# Minibinder design against Peptidase inhibitor family I36

Target sequence: MRKMFSAAAAFATAATAVVAMSGAAQAAPADDSWDGCPYGAVCIYGQGVVPANNPHPTDVYYSYGAHNLSNQVGNHWVLNNQYGGASMSLCKGYNGTDCGTPIAQGYGVNADLTPINSITLNRP

Starting binder: VLTIVVRVGDQRFVFTLDDDDDEDDLLAEFLDRAADAGQDPEEVRARAAEFLAQIRRWREEKRREQ

A model of the two together, with the target as the first chain:
């Protein structure tokens, strides 16, 4: 069974949602938000929250470097809405140590943040 | 199993990454879905190499943890 079938259904829903927003939700050059994540930011959403359905991140980060997390239990969506080739990483240690692979701008992941104690916003 | 999203323009494409997925099949699915959604072909082509690189990074990370 293709796991994309569930994602394909979500894709069809997402495409329908884009069509439904076609008169109103234009991204202006200066306002390129993504499911409530401001342009230039990395955003974390609440446990079990789907950003497209509840576009209200609980944590928003702009500055390059490490940001320590607390009380992030279970699965959370993390969206990277940075620009210019910037990336971000989820780190098991505090202060940006023991980090996973970089996540490029325009990508997001639904990850178990329980073992994650910091993130890094990485310069391009 | 890792669930990811990629943004192209104002659209979102969600994928679930499994150990058994062929990277070329994932790329083909991304390209097909983006074209069906009416995205600019040049923008989609520019994202293709980045998409593969990101997928490969995630899969390599998973292998290191095993």
């Amino acid at each position: 069974m293709r796991k994309m079938f569930s994602a394909a259904a979500a894709f069809a829903t997402a495409a329908t949602a884009v069509v439904a927003m076609s008169g109103a939700a234009q991204a202006a050059p200066a306002d390129d938000s993504w499911d409530g994540c401001p342009y230039g930011a990395v955003c974390i959403y609440g446990q079990g929250v789907v950003p497209a359905n509840n576009p209200h991140p609980t944590d928003v980060y702009y500055s390059y470097g490490a940001h320590n997390l607390s009380n992030q239990v279970g699965n959370h969506w993390v969206l990277n809405n940075q620009y210019g080739g910037a990336s971000m990483s989820l780190c098991k240690g505090y202060n940006g140590t023991d980090c996973g692979t970089p996540i490029a701008q325009g990508y997001g992941v639904n990850a178990d943040l329980t073992p994650i104690n910091s993130i890094t916003l990485n310069r391009p | 199993v890792l669930t990811i999203v990629v943004r192209v323009g104002d659209q979102r494409f969600v994928f679930t990454l499994d150990d058994d997925d062929d990277e070329d099949d994932l790329l083909a699915e991304f390209l097909d879905r983006a074209a069906d959604a009416g995205q600019d072909p040049e923008e989609v082509r520019a994202r293709a190499a980045e998409f593969l690189a990101q997928i490969r990074r995630w899969r390599e990370e998973k292998r290191r943890e095993q």

All structures and outcomes here are computed predictions, and none is confirmed by experiment.

## Trial 1: R57L

Bottom line on R57L: predicted binding is about the same. In the binder's second helix, R57 rests against target T101 and hydrogen-bonds to the backbone of P102, both in a loop. Leucine cannot make that bond and only grazes T101, so the bond seems dispensable here. The starting design remains the template.

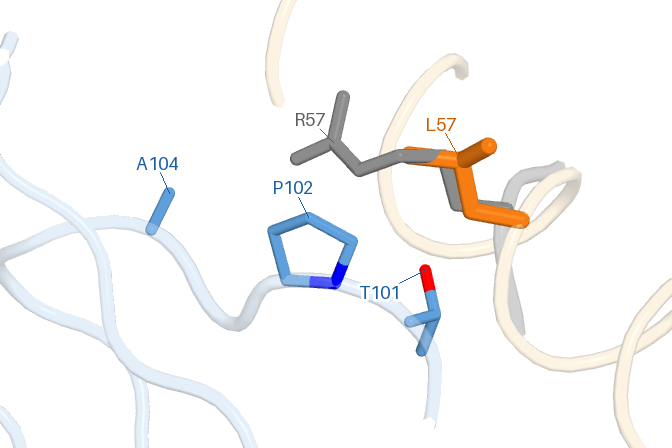
R57L near target T101, P102 and A104, with the old side chain gray, the new one orange and target residues blue. In every panel, a dashed line is a polar contact in that particular model; a bond that most other predictions lack is treated as absent in the text.

## Trial 2: F15Q and R57H

Given F15Q and R57H, the binder is expected to bind the target worse. Position 15, in its second strand, has no stable target contact with either side chain. H57 loses the bond to target P102 but touches T101 and bonds to it through the binder's backbone. Leucine loses the P102 bond harmlessly, so histidine's fit or a polar glutamine weakening the binder's fold may matter more. The two cannot be separated, and neither is kept.

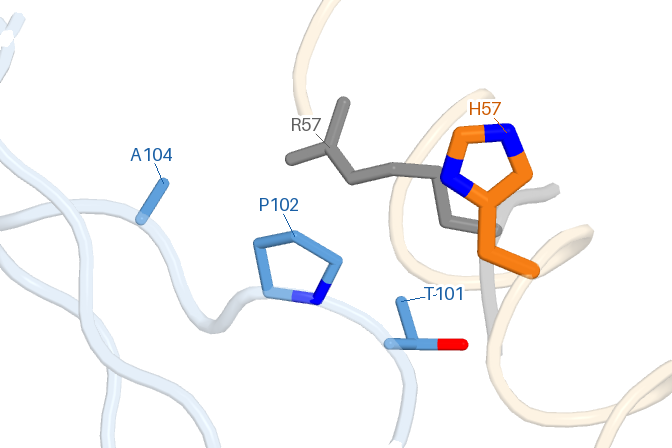
R57H near target T101, P102 and A104.

## Trial 3: I4V

I4V appears beneficial to predicted binding. Either residue, in the binder's first strand, only brushes target W77, G108 and V109. The changes lie elsewhere: binder Q54 gains contact with target I103, W58 reaches V109, and the backbone of R47 bonds to Y107. Valine still suits a strand, and its smaller size may let the binder settle closer. This variant becomes the template.

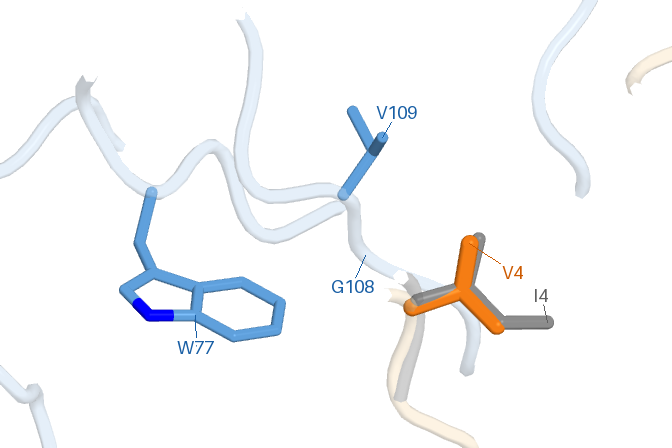
I4V near target W77, G108 and V109.

## Trial 4: R7K

For the R7K variant, predicted affinity holds steady. Binder R7, in the first strand, hydrogen-bonds to target N81 and the backbones of D32 and S33. Lysine gives these up but keeps the contacts with W34 and G106, including the main-chain bond to G106. Strand pairing and a long side chain against W34 seem sufficient. The template is unchanged.

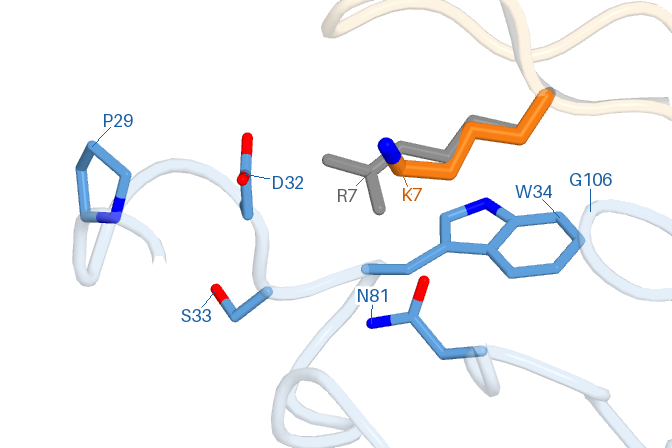
R7K near target D32, S33, W34, N81 and G106.

## Trial 5: T3E and R7K

The variant combining T3E and R7K is predicted to be affinity-enhancing. In the binder's first strand, E3 keeps threonine's contact with target W77 and its main-chain bond to N110, while the longer, polar side chain adds a hydrogen bond to N110. K7 behaves as before, and binder E50 gains a bond to target Y107. Since R7K alone is neutral, T3E is the likely source of the gain. Both enter the template.

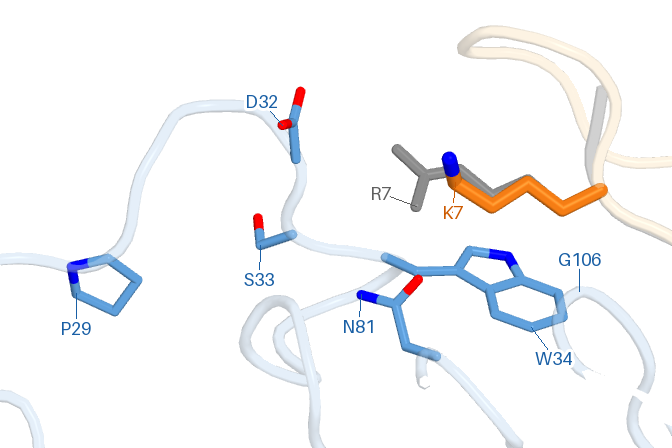
R7K, made alongside T3E, near target D32, S33, W34, N81 and G106.

## Trial 6: F51S

Bottom line on F51S: much poorer predicted binding. Binder F51, in the second helix, bonds to target Y107 through its backbone. Serine keeps this bond and adds one from its hydroxyl, but binder E50 loses hold of Y107 and L2 leaves target V109. The phenyl ring may support the binder's shape in a way a small polar group cannot. F51 stays.

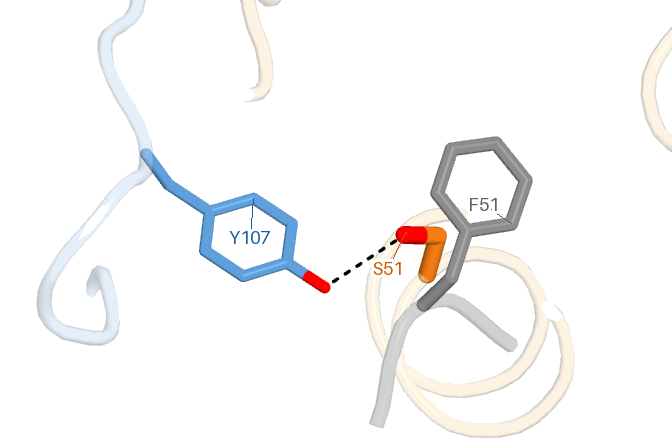
F51S beside target Y107.

## Trial 7: F51W

If the binder is given F51W, it is predicted to bind worse. Tryptophan retains the backbone bond to target Y107 and also leans against that residue, while binder E50 loses its bond to it. The decline is milder than with serine, suggesting that an aromatic ring helps but the larger indole fits less well. The template keeps F51.

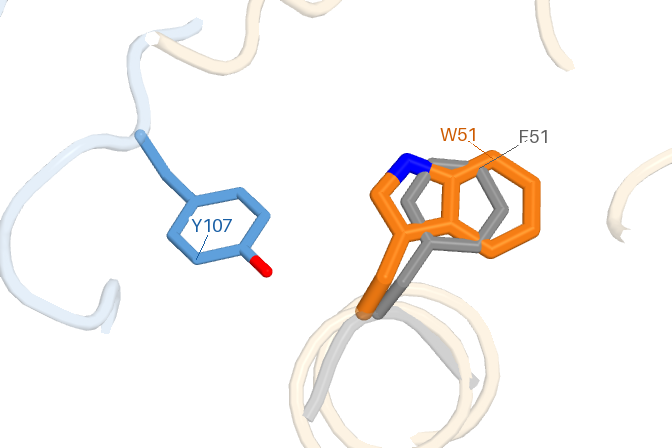
F51W beside target Y107, with the old binder laid onto the new pose.

## Trial 8: F51T

F51T appears strongly detrimental to predicted binding. Threonine keeps the backbone bond to target Y107 and adds side-chain bonding and contact, and binder R47 engages G106 and Y107. However, binder E50 and R57 lose their bonds to target Y107 and P102, respectively, and W58 leaves Y107. As with serine, new hydrogen bonds apparently cannot replace the ring. The mutation is dropped.

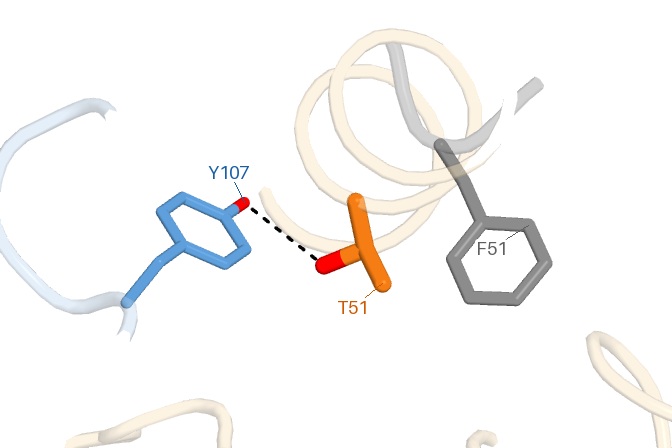
F51T beside target Y107.

## Trial 9: L2V

For the L2V variant, modelled affinity is essentially unchanged. Binder L2, early in the first strand, lies against target V109, whereas the shorter valine only skims V109 and N110. Binder V4 takes up contact with V109, perhaps compensating. The bond from binder E50 to target Y107 also disappears, so its loss alone probably does not explain the results at position 51. L2 stays.

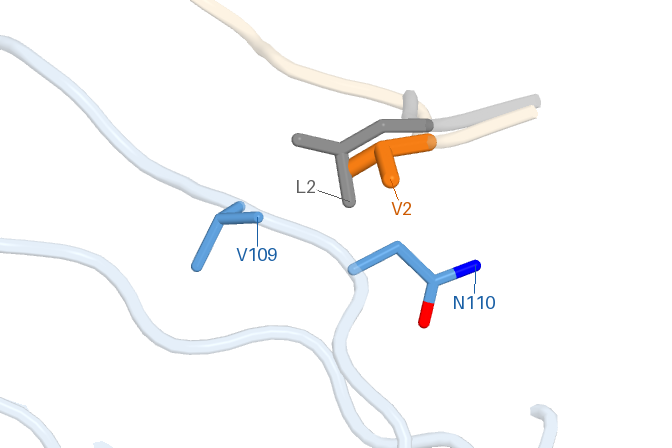
L2V near target V109 and N110.

## Trial 10: R57Y

Variant R57Y is predicted to be sharply affinity-lowering. Tyrosine still touches target T101 but loses the bond to P102, and binder W58 parts from target Y107. Given leucine's neutral result on an earlier template, the missing bond is an incomplete explanation. A rigid ring may sit poorly against this loop, which would also fit the histidine result. R57 is retained.

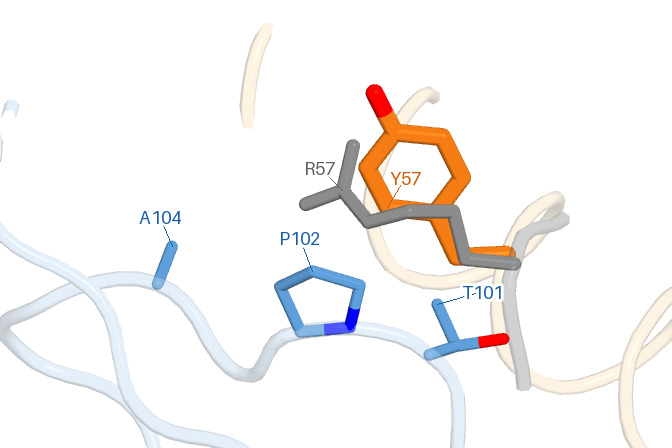
R57Y near target T101, P102 and A104.

## Trial 11: E61V and E65Y

Bottom line on E61V with E65Y: far poorer predicted binding. Late in the second helix, binder E61 touches target G100 and T101 and bonds to the T101 backbone. Valine keeps only the T101 contact, and binder R57 loses its bond to P102. Y65 just grazes target K92, where E65 has no lasting contact. Lost polar anchoring or valine's poor helix propensity could be responsible, but neither mutation is isolated. Both are discarded.

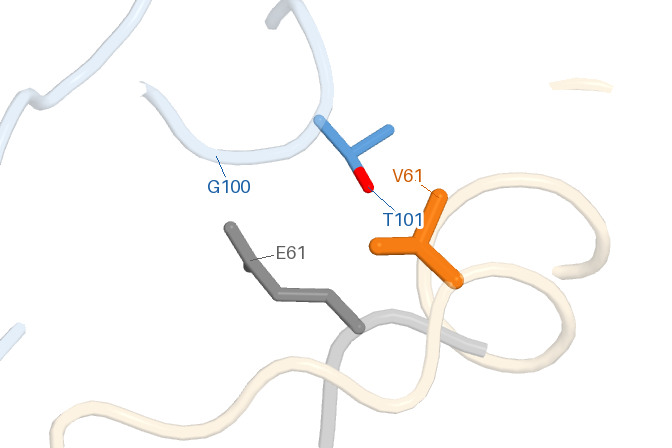
E61V near target G100 and T101.

## Trial 12: F51Y and R57A

With F51Y and R57A, the binder is expected to bind the target less well. Y51 keeps the backbone bond to target Y107, but its hydroxyl finds no target partner. A57 gives up arginine's side-chain contacts with target T101 and P102, leaving a bond from its own backbone to T101. Either mutation could account for the decline, and the template stands.

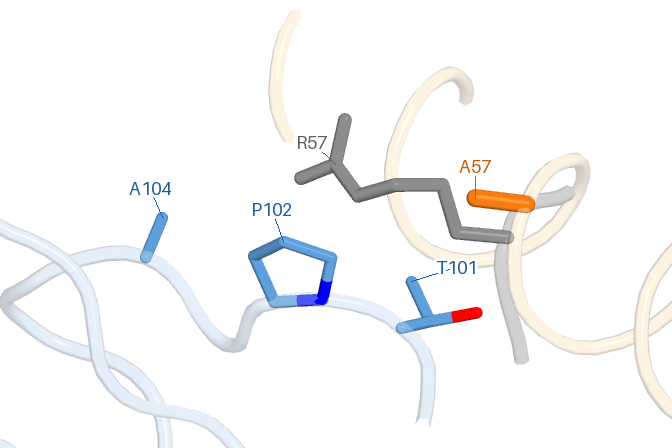
R57A near target T101, P102 and A104.

## Trial 13: V6W and W58I

V6W with W58I appears highly detrimental to predicted binding. In the template, binder V6 in the first strand and W58 in the second helix both touch target Y107, and W58 also meets I103. The variant has no reliably predicted binding arrangement, so its contacts cannot be read. Tryptophan at position 6 might crowd Y107, but isoleucine could also be at fault. Neither is kept.

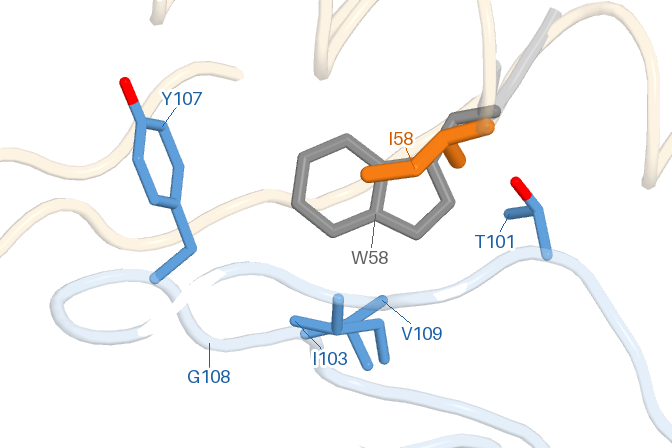
W58I near target T101, I103, Y107 and V109, with the variant laid onto the earlier design's pose.

## Trial 14: Q54N

For the Q54N variant, predicted affinity declines steeply. From the second helix, binder Q54 bonds to the backbones of target P102 and A104 while lying against I103 and Y107. Asparagine has the same amide on a side chain one carbon shorter, and it makes only glancing contact with A104 and Y107. Nearby binder R57 also loses its bond to P102. Reach appears decisive, and Q54 stays.

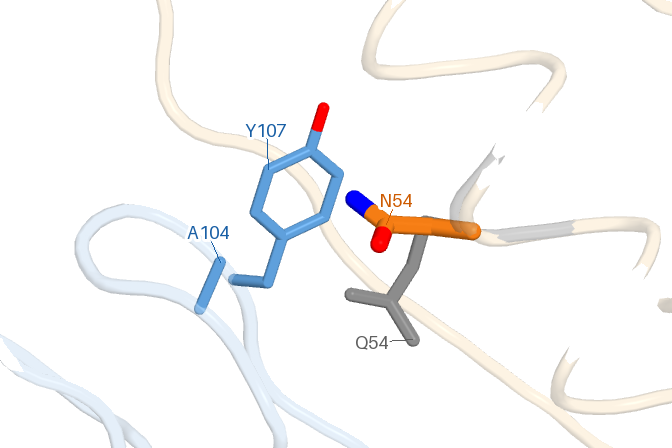
Q54N near target A104 and Y107, with the old binder laid onto the new pose.

## Trial 15: W58L

Variant W58L is predicted to be affinity-enhancing. Leucine trades tryptophan's contacts with target I103 and Y107 for one with T101. Binder F51 now rests against target Y107, V14 meets W77 and R57 adds a bond to T101, although L2 leaves V109 and E50 loses its bond to Y107. A smaller, helix-friendly hydrophobe may let the helix seat better along the loop. This variant becomes the template.

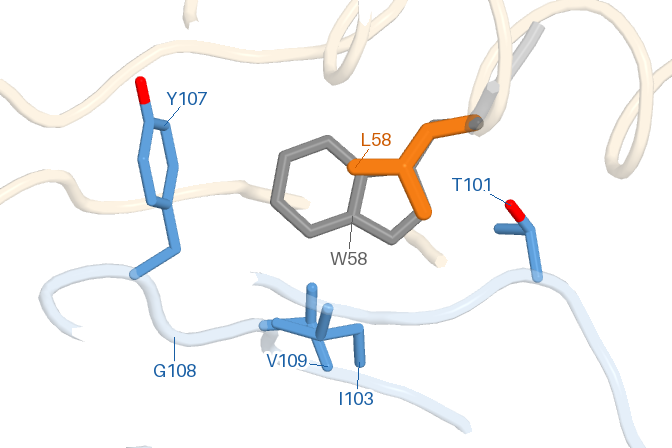
W58L near target T101, I103, Y107 and V109.

## Trial 16: Q54N

Bottom line on Q54N in the L58 template: much poorer predicted binding. Asparagine touches target Y107 but loses I103 and the bonds to P102 and A104. Binder R57 again loses its P102 bond, and F51 loses side-chain contact with Y107. Glutamine's length seems necessary with either residue at position 58, so Q54 is kept.

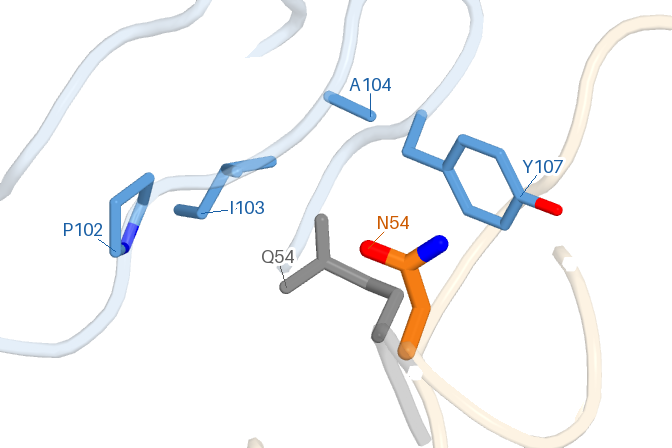
Q54N near target P102, I103, A104 and Y107.

## The resulting design

The best design carries T3E, I4V, R7K and W58L, and is predicted to bind far better than the start, with a confidently modelled interface.

Final binder: VLEVVVKVGDQRFVFTLDDDDDEDDLLAEFLDRAADAGQDPEEVRARAAEFLAQIRRLREEKRREQ

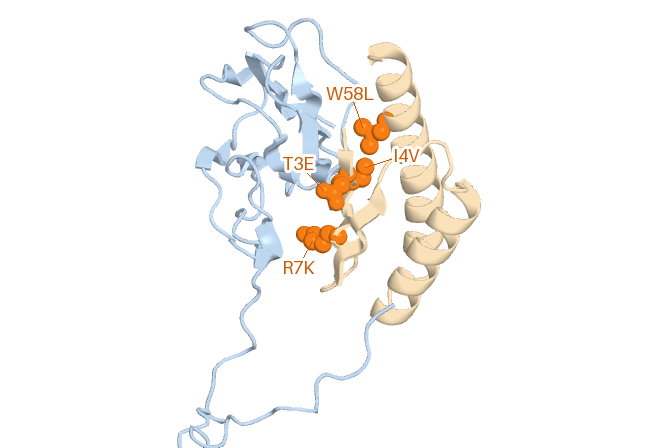
The whole final complex, with the target pale blue, the binder pale orange and side chains that differ from the start as orange spheres.

## What this target wants

The predictions favor a binder strand paired with target G106, G108 and N110. Along it, they favor glutamate at position 3 to bond with N110 and a compact valine at 4. Binder V5 covers target W34 and W77, V6 meets Y107, and either lysine or arginine suits position 7. In the next strand, binder R12 forms a salt bridge with target D35, though its importance is untested.

The models also favor a helix along target Y107 and the G100–A104 loop. The clearest preferences are phenylalanine at binder position 51 and glutamine at 54, whose amide reaches the loop's backbone. Leucine is preferred to tryptophan at 58, and arginine or leucine suits 57. E61 and E65 are worth keeping, since they engage target T101 and K92 in the final model, although they are tested only together.

The predictions argue against small polar residues or tryptophan at 51, a shorter amide at 54, tyrosine at 57, and the pair V6W with W58I. An added hydrogen bond is not enough to improve predicted binding when it costs a well-fitting side chain.